Q: How does a binder grip a helical surface where greasy side chains lie among charged ones, most of them acidic? That is the problem posed by this site on a DUF600 family protein from Spirobacillus cienkowskii.

The target sequence: MSQEIMICEKITQLIKPTMPDDLYKIVFKIGVESNAKSISYNTFFENKKNKDISDNFEVPDEVTDNILVLFEELWYFMQEKHGMWSLCYFYVYQNGDFKIDYIFNPSNCFRSEYSRKYNFIDQ

The starting nanobody: QVQLQESGGGLVQAGGSLRLSCAASGSVSSTSPRTWYRQAPGKQREWVATMFSDGSAFYASSVEGRFTLSRDNAKNTVYLQMNSLKPEDTAVYYCNLYLRGQSYWGQGTQVTVSS

Predicted structure:
Amino acid sequence: MSQEIMICEKITQLIKPTMPDDLYKIVFKIGVESNAKSISYNTFFENKKNKDISDNFEVPDEVTDNILVLFEELWYFMQEKHGMWSLCYFYVYQNGDFKIDYIFNPSNCFRSEYSRKYNFIDQ
Amino acid sequence: QVQLQESGGGLVQAGGSLRLSCAASGSVSSTSPRTWYRQAPGKQREWVATMFSDGSAFYASSVEGRFTLSRDNAKNTVYLQMNSLKPEDTAVYYCNLYLRGQSYWGQGTQVTVSS
Repeated sequence: MSQEIMICEKITQLIKPTMPDDLYKIVFKIGVESNAKSISYNTFFENKKNKDISDNFEVPDEVTDNILVLFEELWYFMQEKHGMWSLCYFYVYQNGDFKIDYIFNPSNCFRSEYSRKYNFIDQ
Repeated sequence: QVQLQESGGGLVQAGGSLRLSCAASGSVSSTSPRTWYRQAPGKQREWVATMFSDGSAFYASSVEGRFTLSRDNAKNTVYLQMNSLKPEDTAVYYCNLYLRGQSYWGQGTQVTVSS
């Protein structure tokens, strides 16, 4: 199992028990400064009725701290293999599945088309 | 606030062992995630291992099987047992603690592995 998959599975493992039964998915929007000196995040969620409620989903502080460490580890791993991403969207579904979309800092410009998998925000 | 104190570094021959300690003090839970990084001169900082709040740990592939994390919650201390040391493990080892979205660093402890 790749390091990337192991990290993503751990994030999912930490989040899933905190999800109320009426949610369909949670989306984490993770931003990283170019040298990982700061990491920011926002959470979004979609209930099972497909209502777009952008209210914070309260993730306990301890869980948040652990997943932010995991995103930093993911950043270091990915820079060695594929490059430095500046933004990613991490999806956790009620059934325990996950999805991740990366946006790298390309030399030619950062654009939303690199994040063409951002169905949550455009929908 | 939160302060981290690394200790246990030193000079050791290849194949030897060292145990690093990262003691945390201040307004911090003993279960806050604790990470070891290392940095050799002229190189980027490298992730080594993380102890998560639930007591599980992840290791970089370069150290897996040789390094082991453990935790003493009463002392608010995380240990990195480093076995089968190689010259490539020579670096300053830093402890990092993440609390409420903020990262806290210790001063670092030097590990030197001679051939």

A: It has to cover the nonpolar atoms without leaving charges stranded from water. At the start, the binder's Pro33, Phe52, Phe58 and Tyr98 gather around the target's Val69 and Leu70, with polar contacts nearby. Every structure and outcome here is computed, not measured. Numbering runs sequentially along each chain, not by an antibody scheme. Each step starts from the best design so far and is compared with it.

Q: What happens to affinity when the binder has tyrosine in place of Pro33?

A: Predicted affinity falls steeply. This CDR1 proline rests against the target's Asp65, Asn66 and Val69, and the variant has no reliable bound arrangement. A large aromatic ring probably does not fit there.

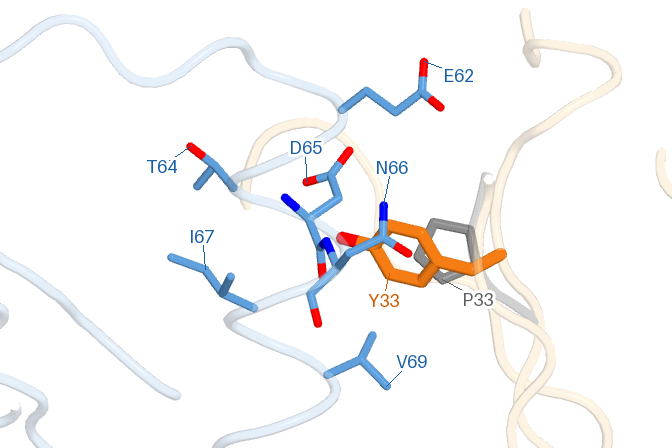
Tyrosine in place of Pro33, overlaid on the earlier pose near target Asp65, Asn66 and Val69, with the old side chain gray, the new orange and the target blue. In every panel, a dashed line is a polar contact in that particular model; only those that persist from model to model count as bonds in the text.

Q: What happens to binding with histidine in place of Asp54 and glutamate in place of Tyr59?

A: It likely drops a long way. In CDR2, Asp54 forms a salt bridge with the target's Lys10, while Tyr59 only grazes its Gln3. The variant cannot be placed with confidence. Losing the charge pair is a plausible cause, but the changes are not separated.

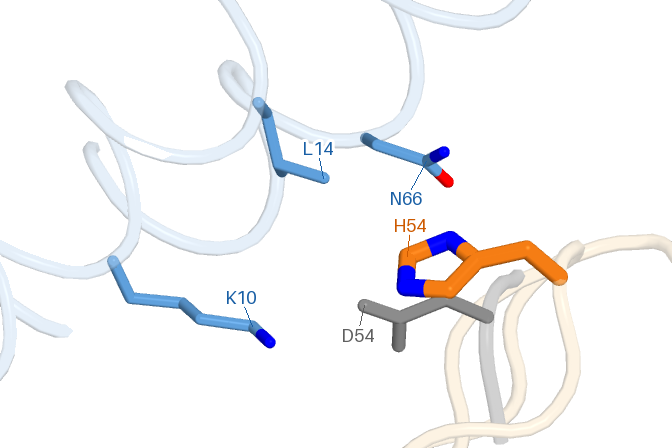
Histidine in place of Asp54, with target Lys10, Leu14 and Asn66.

Q: Would you keep or drop histidine in place of both Thr35 and Ser53?

A: Drop it; predicted binding suffers badly. Thr35 hardly meets the target, but Ser53 hydrogen-bonds to target Glu62 and Asn66. No dependable complex emerges, perhaps because a ring cannot occupy the small serine's niche.

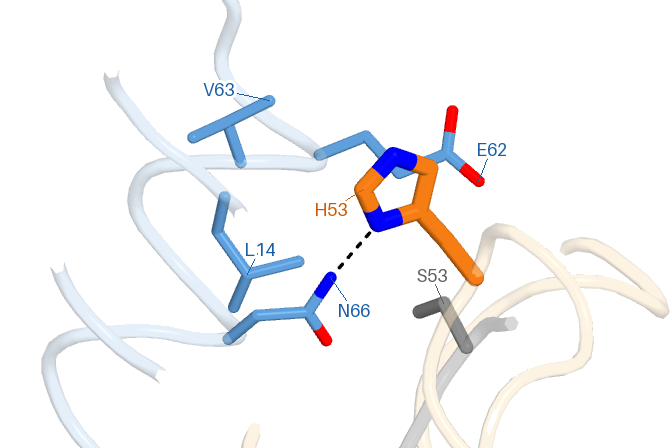
Histidine in place of Ser53, with target Glu62 and Asn66.

Q: Does the nanobody bind better with methionine in place of Phe52?

A: No, it is predicted to bind worse. The CDR2 ring lies against the target's Lys10, Asn66 and Leu70, and methionine misses Lys10. Despite gains elsewhere, binder Asp54 also loses its bridge to that lysine, suggesting that position 52 helps hold it in place.

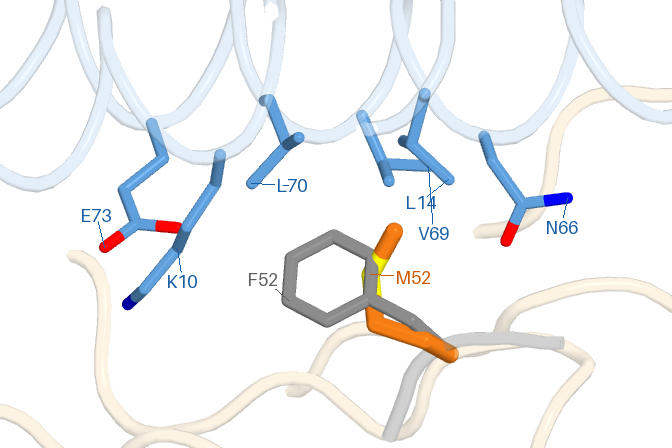
Methionine in place of Phe52, with target Lys10, Asn66 and Leu70.

Q: Should I expect leucine in place of Pro33 and serine in place of Tyr59 to leave binding intact?

A: Expect it to get much worse, with no trustworthy pose. Tyr59 makes little contact, so suspicion falls on losing the compact proline beside target Val69, though neither change is isolated.

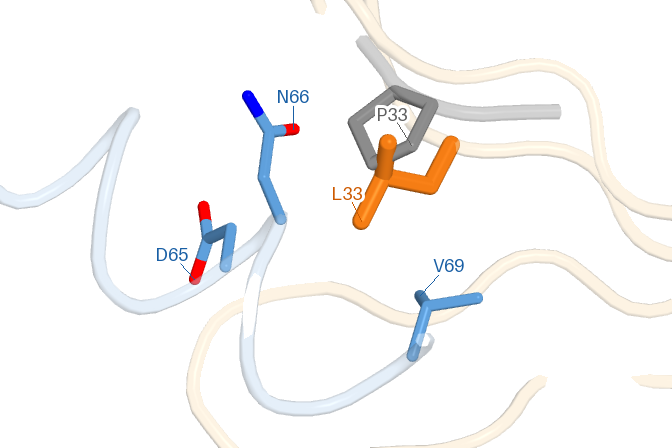
Leucine in place of Pro33, with target Asp65, Asn66 and Val69.

Q: Is the interface damaged by glycine in place of Thr31, histidine in place of Tyr98 and tryptophan in place of Gly101?

A: Yes, binding likely suffers greatly. Thr31 is peripheral, but in CDR3, Tyr98 covers the target's Asp65, Leu68 and Val69, and the Gly101 backbone bonds to that aspartate. Without a credible structure for the variant, the contacts cannot assign blame.

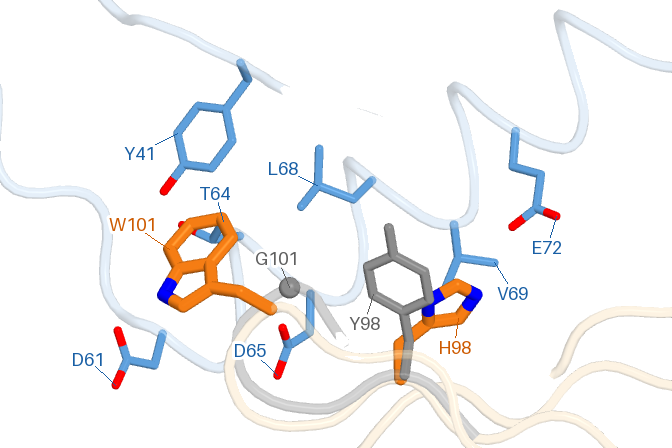
Tryptophan in place of Gly101 and histidine in place of Tyr98, overlaid on the earlier pose near target Asp65 and Leu68.

Q: What happens to affinity with asparagine in place of Ser32, arginine in place of Tyr98 and glutamine in place of Leu99?

A: Computed affinity rises, and this becomes the best design so far. Arg98 keeps the tyrosine's packing while adding a salt bridge to target Glu72 and a hydrogen bond to the backbone of target Asn119. Asn32 bonds to target Asp65, where serine had no steady contact, and Gln99 stays marginal. A long, positive side chain seems suited to a greasy patch edged with acid, but the credit belongs to the set.

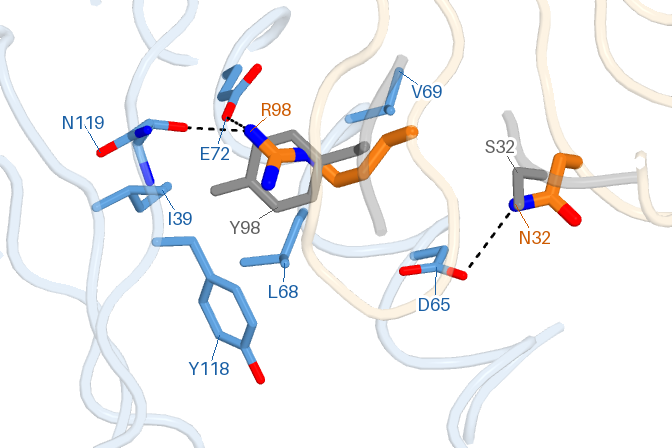
Arginine in place of Tyr98 and asparagine in place of Ser32, with target Asp65, Glu72 and Asn119.

Q: What happens to binding with isoleucine in place of Phe52 and phenylalanine in place of Asp54?

A: It likely plummets, and no convincing pose remains. Both original residues engage the target's Lys10, one by packing and one by charge, so this step may undo both holds at once.

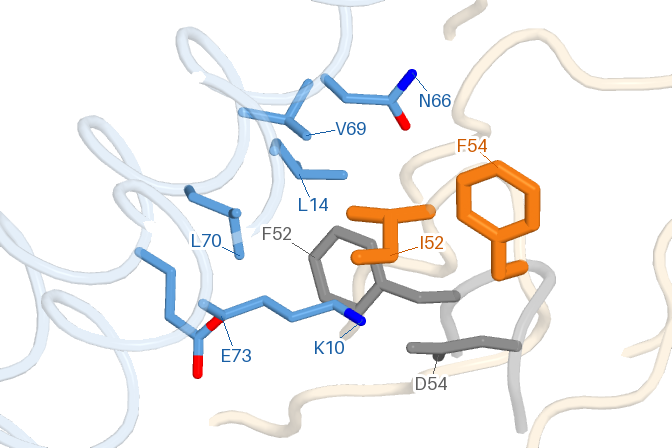
Isoleucine in place of Phe52 and phenylalanine in place of Asp54, with target Lys10 and Leu70.

Q: Would you keep leucine in place of Asp54 together with arginine in place of Gly101?

A: Drop them; modelled binding is far weaker. Arg101 retains the backbone bond to target Asp65 and reaches target Tyr41, Thr64 and Leu68. But Leu54 gives up the bridge to target Lys10, and binder Glu46 ends up near the like-charged target Glu80. The added packing apparently cannot compensate.

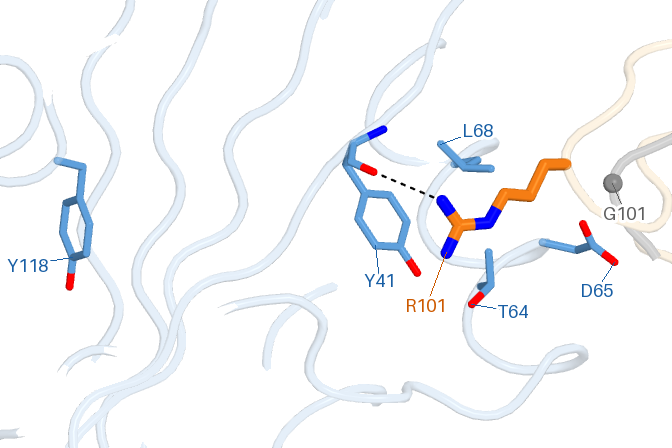
Arginine in place of Gly101, with target Tyr41, Thr64, Asp65 and Leu68.

Q: Is binding better with tyrosine in place of both Pro33 and Arg98, and glycine in place of Arg100?

A: No, the prediction is far worse, with no settled placement. The arginines take with them salt bridges to target Glu72 and Asp61, and Tyr33 is already predicted to be harmful alone in the starting design.

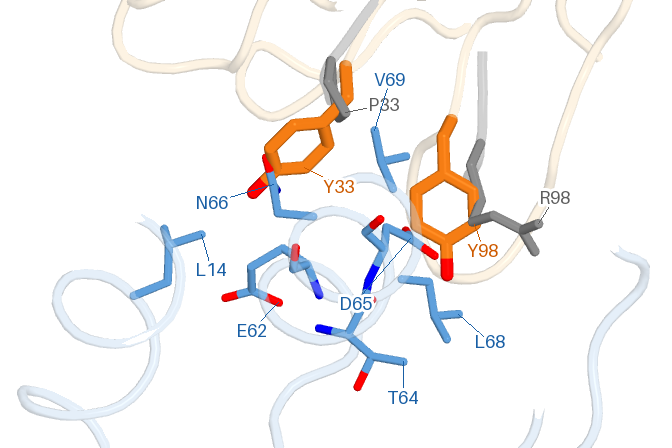
Tyrosine in place of Arg98 and Pro33, overlaid on the earlier pose near target Asp65, Leu68 and Val69.

Q: Should I expect lysine in place of Tyr59 to alter binding?

A: Expect it to stay about the same. Either residue bonds to target Gln3 through its backbone, which probably explains why this swap matters little. The change is not carried forward.

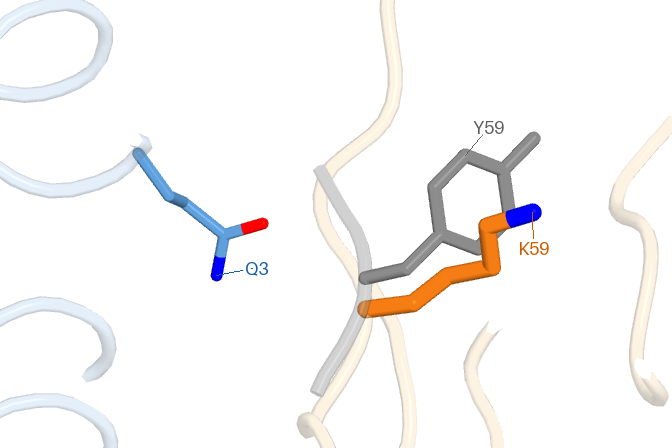
Lysine in place of Tyr59, with target Gln3.

Q: Does glutamine in place of Phe52 damage the interface?

A: Yes, predicted binding suffers sharply. Glutamine leaves the target's Lys10 and Leu70 for its Asn66, the binder shifts, and binder Asp54 loses its salt bridge. A polar amide seems a poor cover for this nonpolar spot.

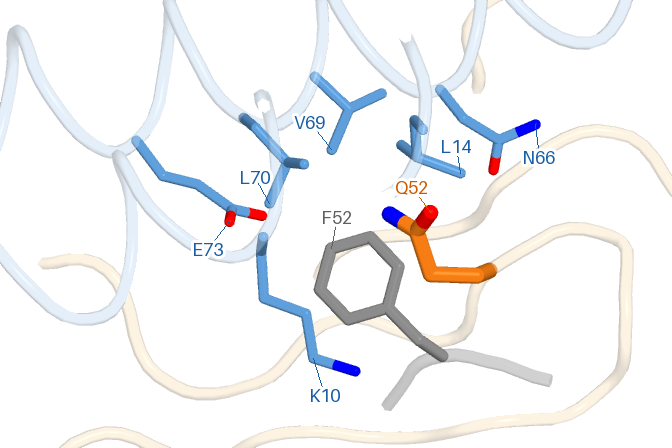
Glutamine in place of Phe52, with target Lys10, Asn66 and Leu70.

Q: What happens to affinity with lysine in place of both Arg98 and Arg100, and leucine in place of Gly101?

A: Predicted affinity holds about steady. Lys98 packs less widely but still pairs with target Glu72. Lys100 loses the bridge to target Asp61, yet it and Leu101 preserve the backbone bonds to target Asp65. What survives may be what matters most. The best design so far is unchanged.

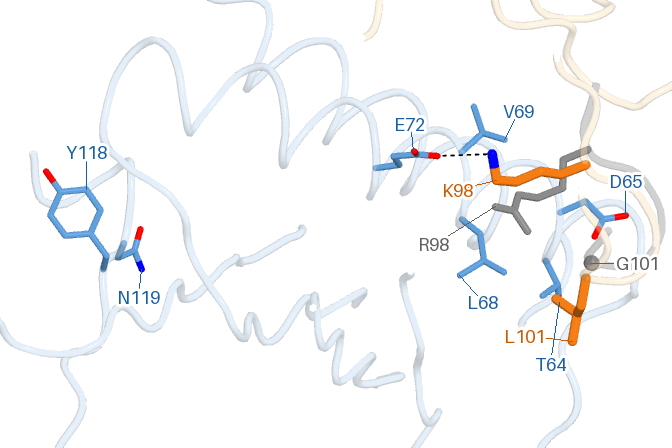
Lysine in place of Arg98 and leucine in place of Gly101, with target Asp65, Val69 and Glu72.

Q: What happens to binding with leucine in place of Phe52?

A: It likely goes up, and the change is kept. Leucine holds on to target Lys10 and Leu70 and also touches target Asn66, to which binder Ser53 gains a backbone bond. Binder Asn32 loses its bond to target Asp65. A compact hydrophobe of leucine's shape may let CDR2 seat more snugly.

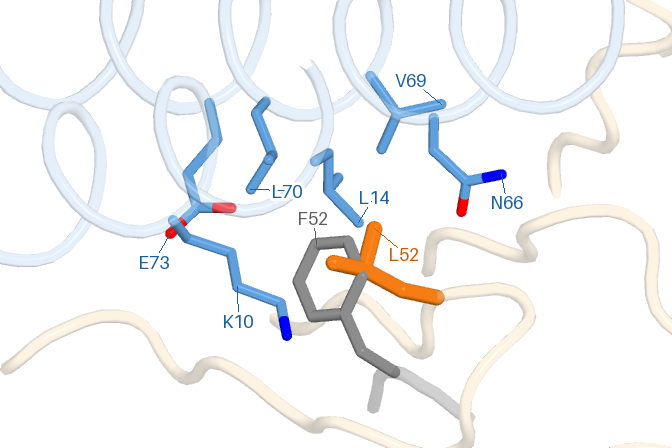
Leucine in place of Phe52, with target Lys10, Asn66 and Leu70.

Q: Would you keep or drop threonine in place of both Ala57 and Phe58?

A: Keep them; predicted binding improves. Position 58 trades packing against target Lys10 and Leu70 for a hydrogen bond to target Glu73, while binder Ser56 loses its bond to that lysine. Position 57 makes no lasting contact either way. The new bond may explain the gain, though Thr57 could act indirectly.

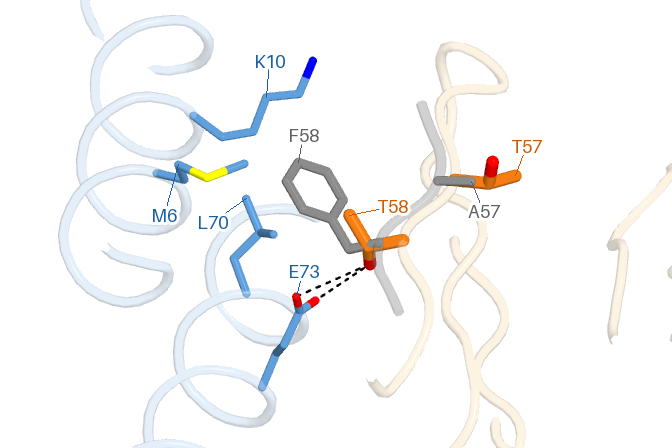
Threonine in place of Phe58 and Ala57, with target Lys10, Leu70 and Glu73.

Q: Is binding better with glutamate in place of Pro33, tyrosine in place of Arg100 and asparagine in place of Gly101?

A: No, it is computed to be far worse, without a reliable pose. All three original residues contact target Asp65. Putting an acid there while removing a positive charge plausibly causes repulsion.

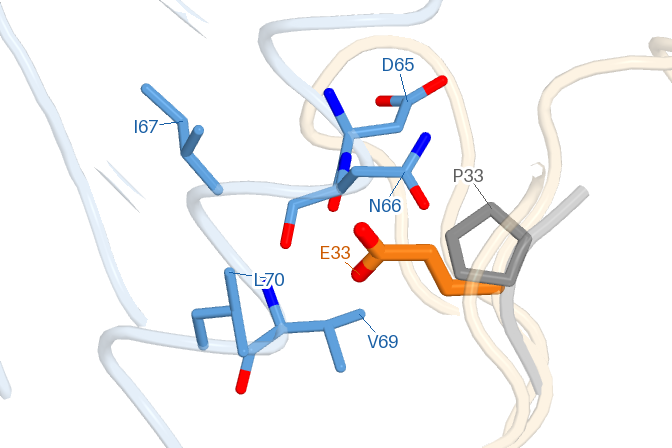
Glutamate in place of Pro33, overlaid on the earlier pose near target Asp65, Asn66 and Val69.

Q: Which design comes out best?

A: The one carrying Asn32, Leu52, Thr57, Thr58, Arg98 and Gln99, predicted to bind far better than the start.

Its sequence: QVQLQESGGGLVQAGGSLRLSCAASGSVSSTNPRTWYRQAPGKQREWVATMLSDGSTTYASSVEGRFTLSRDNAKNTVYLQMNSLKPEDTAVYYCNLRQRGQSYWGQGTQVTVSS

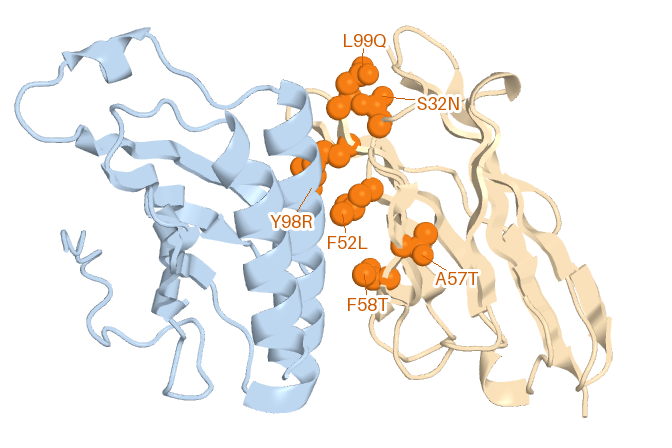
The final complex, target pale blue and binder pale orange, with side chains that differ from the start as orange spheres.

Q: What does this target want from a binder?

A: The predictions favor compact nonpolar residues over the target's Val69 and Leu70: proline at binder position 33 and leucine at 52. Around them they favor matched charges, with Asp54 facing target Lys10 and arginine or lysine at 98 facing target Glu72. Small hydroxyl residues at 53 and 58 suit target Asn66 and Glu73, and the CDR3 backbone holds target Asp65. They disfavor bulk at 33, methionine or glutamine at 52, and losing the acid at 54. Outside positions 33 and 52, these preferences are inferred from combined changes.